Student: The target's only tryptophan sits on a helix at the binding site. The protein is an MpsC domain-containing protein from Paenibacillus abyssi, with this sequence: MIEASVSKALTQWERDFLGRGSVEVKTDILRNMIVVLLKGVMTPAEKLLSKEKDSMLSIKKIRSDMIEAGLPELKSMIHESTSFQVVSFHTDISTKTGERLMVFMLDGNLEESLTSKN

The starting nanobody, numbered sequentially along its chain, is: QVQLVESGGGLVQAGDSLRLACAASGITISEYEVGWFRQAPGKEREYIARIALFSNGQYYADSVKGRYTISRDNAKNTAYLQMNSLKPEDTANYYCAAREYFSFSTKPSYYSYWGQGTQVTVSS

Predicted complex (target, then binder):
Amino acid sequence: MIEASVSKALTQWERDFLGRGSVEVKTDILRNMIVVLLKGVMTPAEKLLSKEKDSMLSIKKIRSDMIEAGLPELKSMIHESTSFQVVSFHTDISTKTGERLMVFMLDGNLEESLTSKN
Amino acid sequence: QVQLVESGGGLVQAGDSLRLACAASGITISEYEVGWFRQAPGKEREYIARIALFSNGQYYADSVKGRYTISRDNAKNTAYLQMNSLKPEDTANYYCAAREYFSFSTKPSYYSYWGQGTQVTVSS
Repeated sequence: MIEASVSKALTQWERDFLGRGSVEVKTDILRNMIVVLLKGVMTPAEKLLSKEKDSMLSIKKIRSDMIEAGLPELKSMIHESTSFQVVSFHTDISTKTGERLMVFMLDGNLEESLTSKN
Repeated sequence: QVQLVESGGGLVQAGDSLRLACAASGITISEYEVGWFRQAPGKEREYIARIALFSNGQYYADSVKGRYTISRDNAKNTAYLQMNSLKPEDTANYYCAAREYFSFSTKPSYYSYWGQGTQVTVSS
């Protein structure tokens, strides 16, 4: 349930603010972490440009700047939806596979709180 | 088929209270993020309040904070908006809305299901 909501919210965010939708977004909750794998994060134009080193570096920088600009909103979304604060965030992209990993570290064990509620 | 039906609107005087209800069918309201919006004539729909999906936290727009309370009754599959200390500026058509996933934004375009609205008119 919550994994699906995080995946949907990030899909909407990617589409609306980065101009593309991911082919697949998978979210897993592991202890105090929200782990998100996004596939298909590069457009056909970006894939073509990534064959050139300088263009690839520019794509990575622009994407990093966009993530940083949107991070406060993503942190707020997570806090409002889960009651936990994001204490750190880690992300990287593989331009070879078109995948991005995002990990939100929380101030408490979200996984445990979900399994104790029913 | 999802339906949201608002009720409880009407004409009241400034300072009065009013409680709106949003009866849902075709969905289980506790599995959705429910919100209230309003639209005054000639204006765009304005976010008012919502119940966050998993945390169940209540959030409010600054214009109504402290005067309005959102709640829900899962057994009746109904959400409520308690409006206190009403002002003429609160006059609007009030809408219930729902989305199956939370989002980073409360813009109307991020809500999938909408009621037809209930009119609230606050006279001086």

Tutor: That is Trp13, part of a mostly helical site. Every structure here is computed, and every verdict on binding is a prediction from a model, not a measurement. Each candidate alters the nanobody and is compared with the reference, the best design so far.

Student: What about tyrosine in place of Phe102? This CDR3 ring rests against the target's Ser5, Val6, Ala9, Met77 and Ser81.

Tutor: It is predicted to bind more weakly, with no reliable pose. That partly greasy pocket probably accommodates an added hydroxyl poorly.

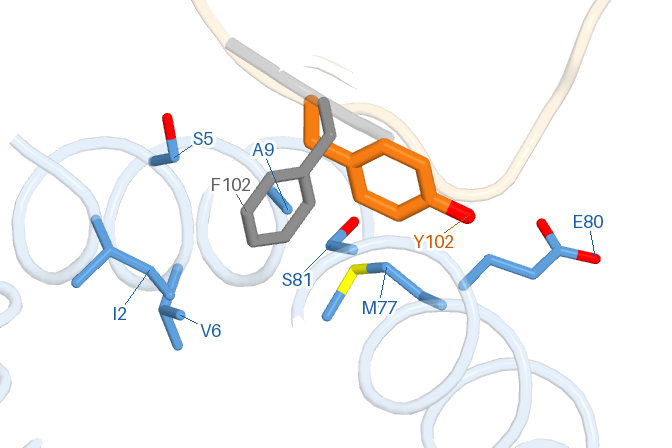
Tyrosine in place of Phe102, overlaid on the reference pose near Val6 and Met77, with the old side chain gray, the new orange and target residues blue. Throughout, dashed lines are the polar contacts of just the one model drawn; a bond that most other predictions lack is treated as absent in the text.

Student: And leucine in place of Phe54, which lies in CDR2 against the target's Met1, Ile2 and Ser5?

Tutor: The swap is predicted to destabilize the complex, and the placement becomes uncertain. Leucine is hydrophobic too, but may cover less than a flat ring.

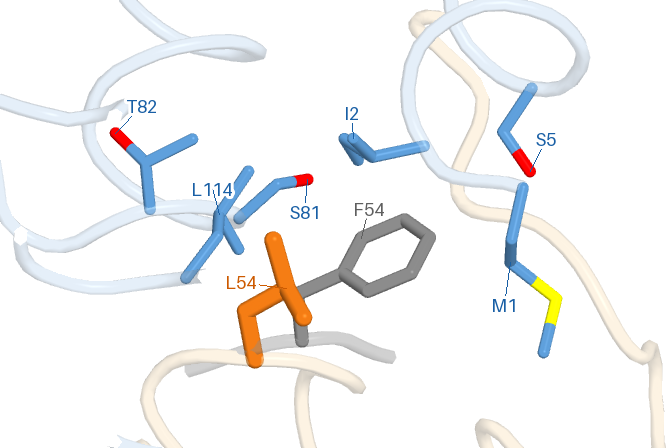
Leucine in place of Phe54, near Met1, Ile2 and Ser5.

Student: Ser55, next door, hydrogen-bonds to the backbone of the target's Glu80 and nestles against Ser81, their backbones also bonded. What does threonine do there?

Tutor: Weaker binding is predicted, without a dependable pose. The hydroxyl survives, so the extra methyl may crowd a close fit.

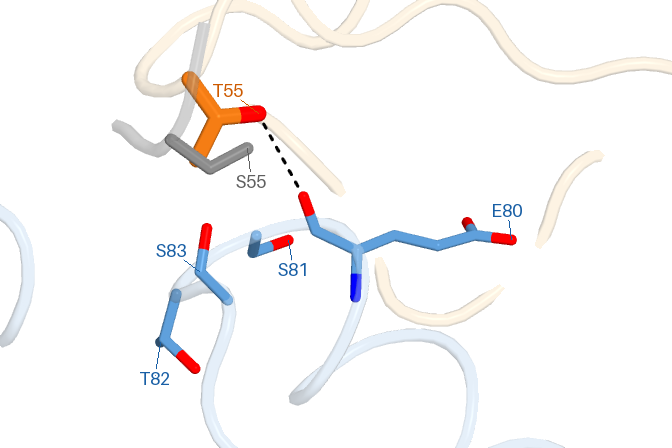
Threonine in place of Ser55, beside Glu80 and Ser81.

Student: How about aspartate in place of that same backbone-bonding Ser55?

Tutor: It is predicted to destabilize the complex, again with no clear placement. Aspartate is also bulkier, cannot normally donate a side-chain hydrogen bond, and may repel the target's Glu80.

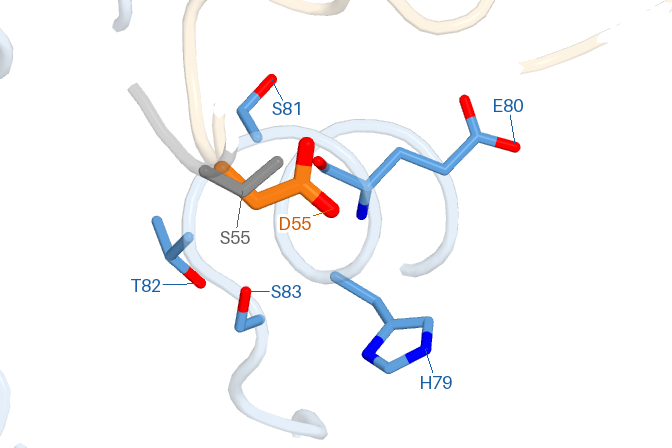
Aspartate in place of Ser55, overlaid on the reference pose near Glu80 and Ser81.

Student: In CDR3, Tyr110 touches and hydrogen-bonds to the target's Asp16. What happens with lysine?

Tutor: Predicted binding is essentially unchanged, so the reference stays. The nanobody sits differently, and lysine only grazes the target's Glu73. These contacts don't explain the tie.

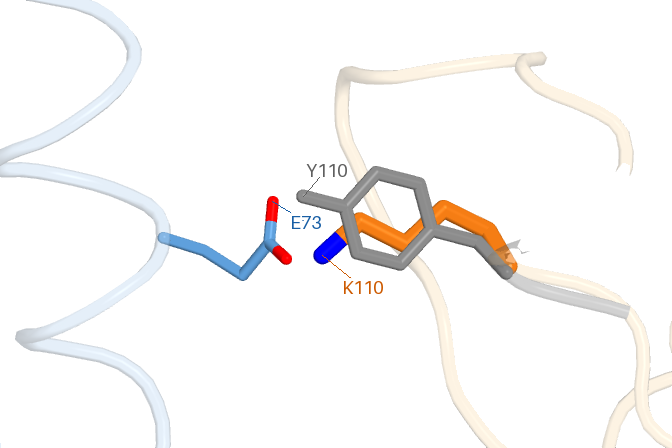
Lysine in place of Tyr110 near Glu73, with the old binder overlaid on the new pose.

Student: What about isoleucine in place of Tyr59, a CDR2 residue leaning on the target's Glu80?

Tutor: This candidate is predicted to bind more tightly and becomes the reference. Isoleucine still leans on Glu80, while the nanobody's Phe104 gains contact with the target's Asp16. Perhaps a smaller side chain lets the loops settle better.

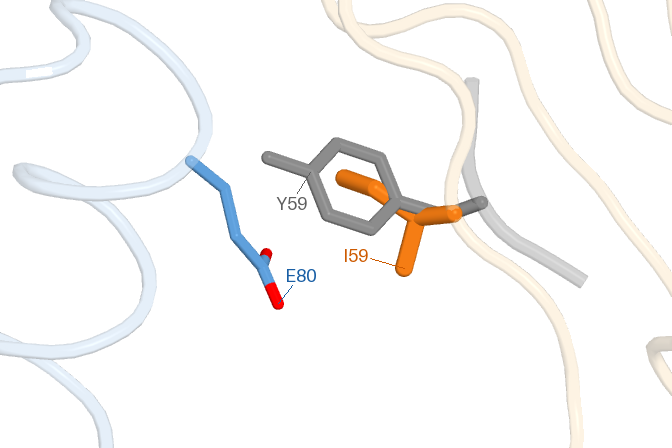
Isoleucine in place of Tyr59, beside Glu80.

Student: And aspartate in place of Ser112, a CDR3 residue with no lasting target contact?

Tutor: It is predicted to stabilize the complex and is carried forward. Aspartate makes no lasting contact either. The nanobody's Tyr110 gains packing against the target's Asp16, while Phe104 loses it, and Phe102 loses a contact with the target's Ile2. The effect may be indirect; the contacts don't explain it.

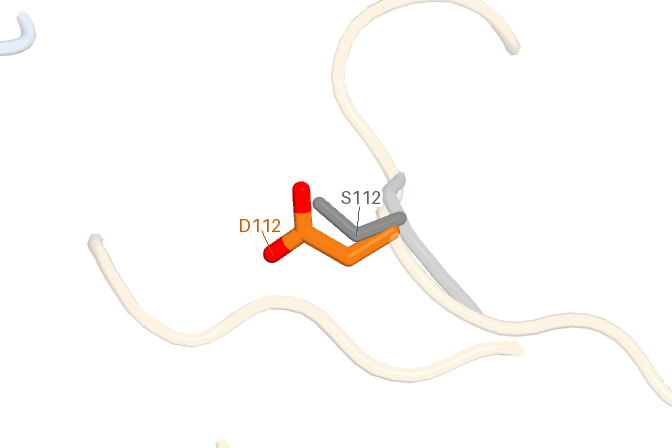
Aspartate in place of Ser112, with no target residue close enough to draw.

Student: Phe102 now touches the target's Ser5, Val6, Met77 and Ser81, and its backbone hydrogen-bonds to Ser5. How does tyrosine fare in this setting?

Tutor: It is predicted to bind far more weakly, with no trustworthy pose. The hydroxyl again seems a poor fit for the pocket.

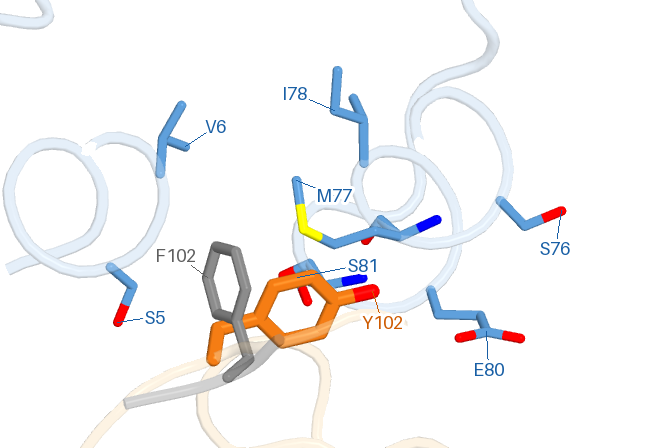
Tyrosine in place of Phe102, overlaid on the reference pose near Val6, Met77 and Ser81.

Student: What about arginine in place of Phe54, which now covers the target's Met1 and Ile2?

Tutor: That is predicted to destabilize the complex greatly, leaving the pose unresolved. A flexible, charged side chain probably suits those hydrophobic neighbors badly.

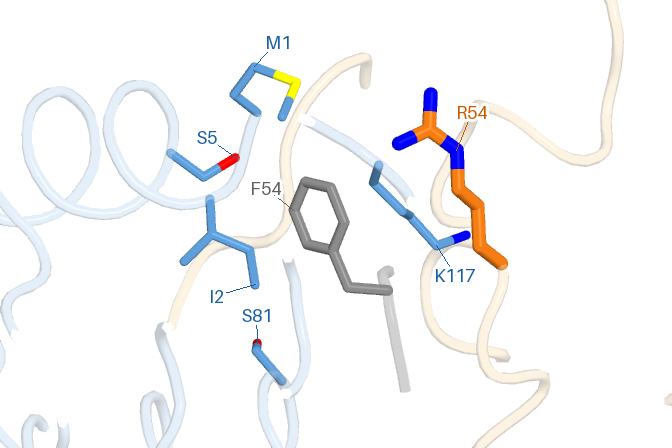
Arginine in place of Phe54, overlaid on the reference pose near Met1 and Ile2.

Student: Phe104 in CDR3 lies against the target's Gln12 and Trp13. What does tyrosine do there?

Tutor: Tighter binding is predicted, making this the reference. The ring keeps both contacts, reaches the target's Asp16 and Glu73, and hydrogen-bonds to Asp16. The nanobody's Lys107 also gains a salt bridge to Asp16, while Tyr110 stops packing against it. Here a hydroxyl seems useful because an acidic partner is within reach.

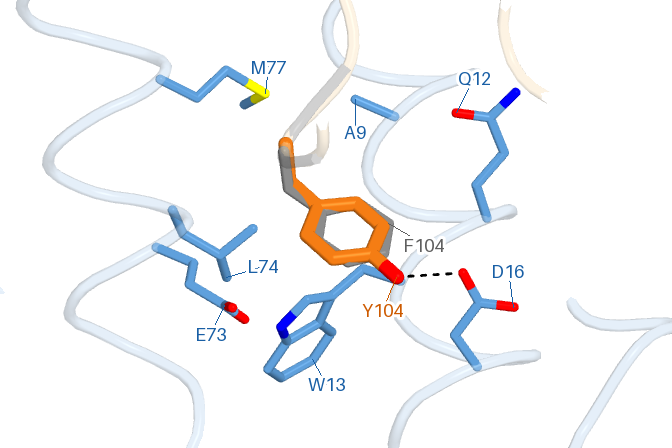
Tyrosine in place of Phe104, among Gln12, Trp13, Asp16 and Glu73.

Student: And serine in place of Phe102, the ring among the target's Ser5, Val6, Met77 and Ser81?

Tutor: The candidate is predicted to bind much more weakly and has no convincing placement. Small, polar serine would likely leave the pocket unfilled.

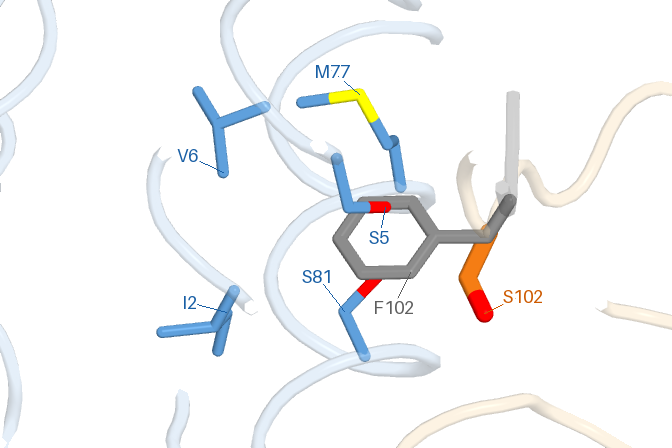
Serine in place of Phe102, near Val6, Met77 and Ser81.

Student: Tyr110 now touches the target's Gln12 and hydrogen-bonds to Asp16. What about arginine?

Tutor: It is predicted to bind more weakly. Arginine touches and hydrogen-bonds to Gln12 and forms a salt bridge with Asp16, and the nanobody's Tyr104 gains contact with the target's Met77. But Lys107 loses its own bridge, so the two positive residues may compete for one acid.

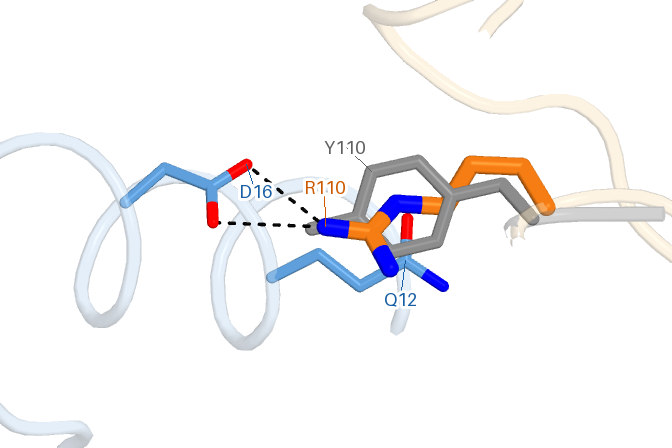
Arginine in place of Tyr110, beside Gln12 and Asp16.

Student: With Tyr104 present, what about tyrosine in place of Phe102, whose target contacts remain Ser5, Val6, Met77 and Ser81?

Tutor: It is predicted to destabilize the complex severely, and no firm pose emerges. The apparent mismatch persists across these backgrounds.

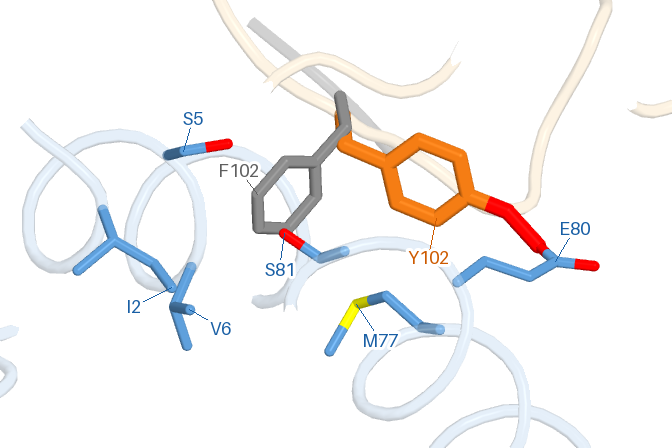
Tyrosine in place of Phe102, near Ser5, Val6, Met77 and Ser81.

Student: And lysine in place of Tyr104, which touches the target's Gln12, Trp13 and Glu73 and hydrogen-bonds to Asp16?

Tutor: Far weaker binding is predicted, with the placement in doubt. Despite the nearby acids, charge apparently cannot replace a ring against Trp13.

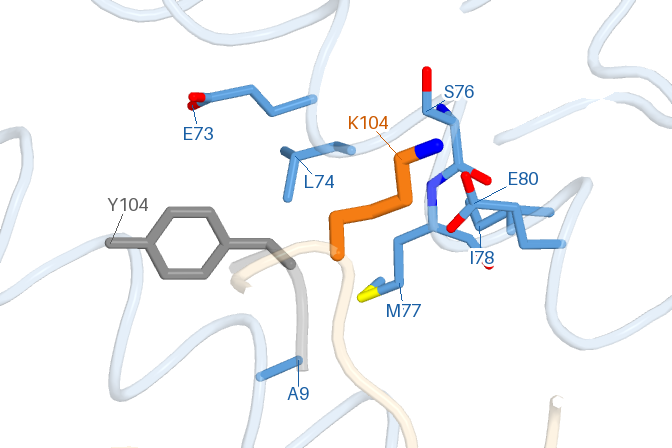
Lysine in place of Tyr104, overlaid on the reference pose near Glu73, Leu74 and Met77.

Student: How does arginine in place of Phe54, still on the target's Met1 and Ile2, fare in this reference?

Tutor: Again it is predicted to bind far more weakly, without a reliable pose. Together with leucine's result, that suggests this patch prefers a broad, nonpolar ring.

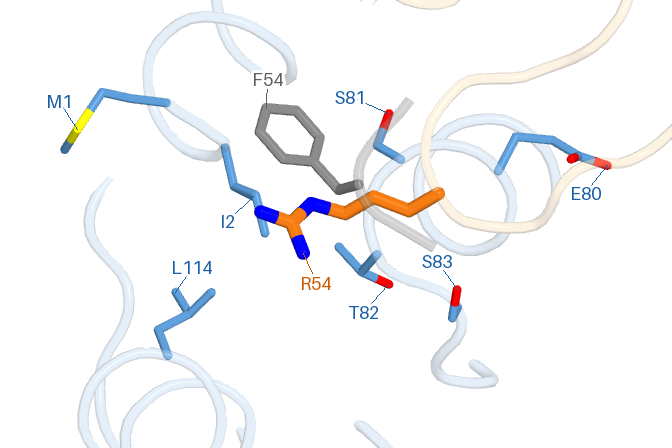
Arginine in place of Phe54, near Met1 and Ile2.

Student: Which design comes out best overall?

Tutor: The one carrying Ile59, Asp112 and Tyr104. It is predicted to bind far more tightly than the start, though confidence in its interface is only moderate. Its sequence is: QVQLVESGGGLVQAGDSLRLACAASGITISEYEVGWFRQAPGKEREYIARIALFSNGQIYADSVKGRYTISRDNAKNTAYLQMNSLKPEDTANYYCAAREYFSYSTKPSYYDYWGQGTQVTVSS

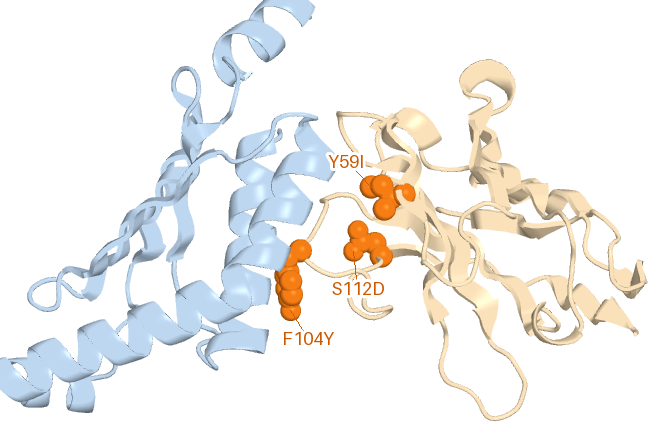
The final complex, with the target pale blue, the nanobody pale orange and the changed side chains as orange spheres.

Student: So what does this target want from a binder?

Tutor: The predictions favor three rings: Phe54 on the target's Met1 and Ile2, Phe102 against Val6 and Met77, and Tyr104 against Trp13, bonded to Asp16. They also favor little Ser55 beside the target's backbone, isoleucine at 59 and, for unclear reasons, aspartate at 112.

Around these, the nanobody's Lys107 and Tyr110 engage Asp16, Arg50 pairs with Glu80, Ser103 bonds to Gln12, and Tyr101 covers Ala4, Ser5 and Lys8, though of these only position 110 is varied.

The predictions argue against polar side chains at 102, leucine or arginine at 54, extra bulk at 55, and trading the tyrosine at 104 or 110 for a positive charge just because an acid lies nearby.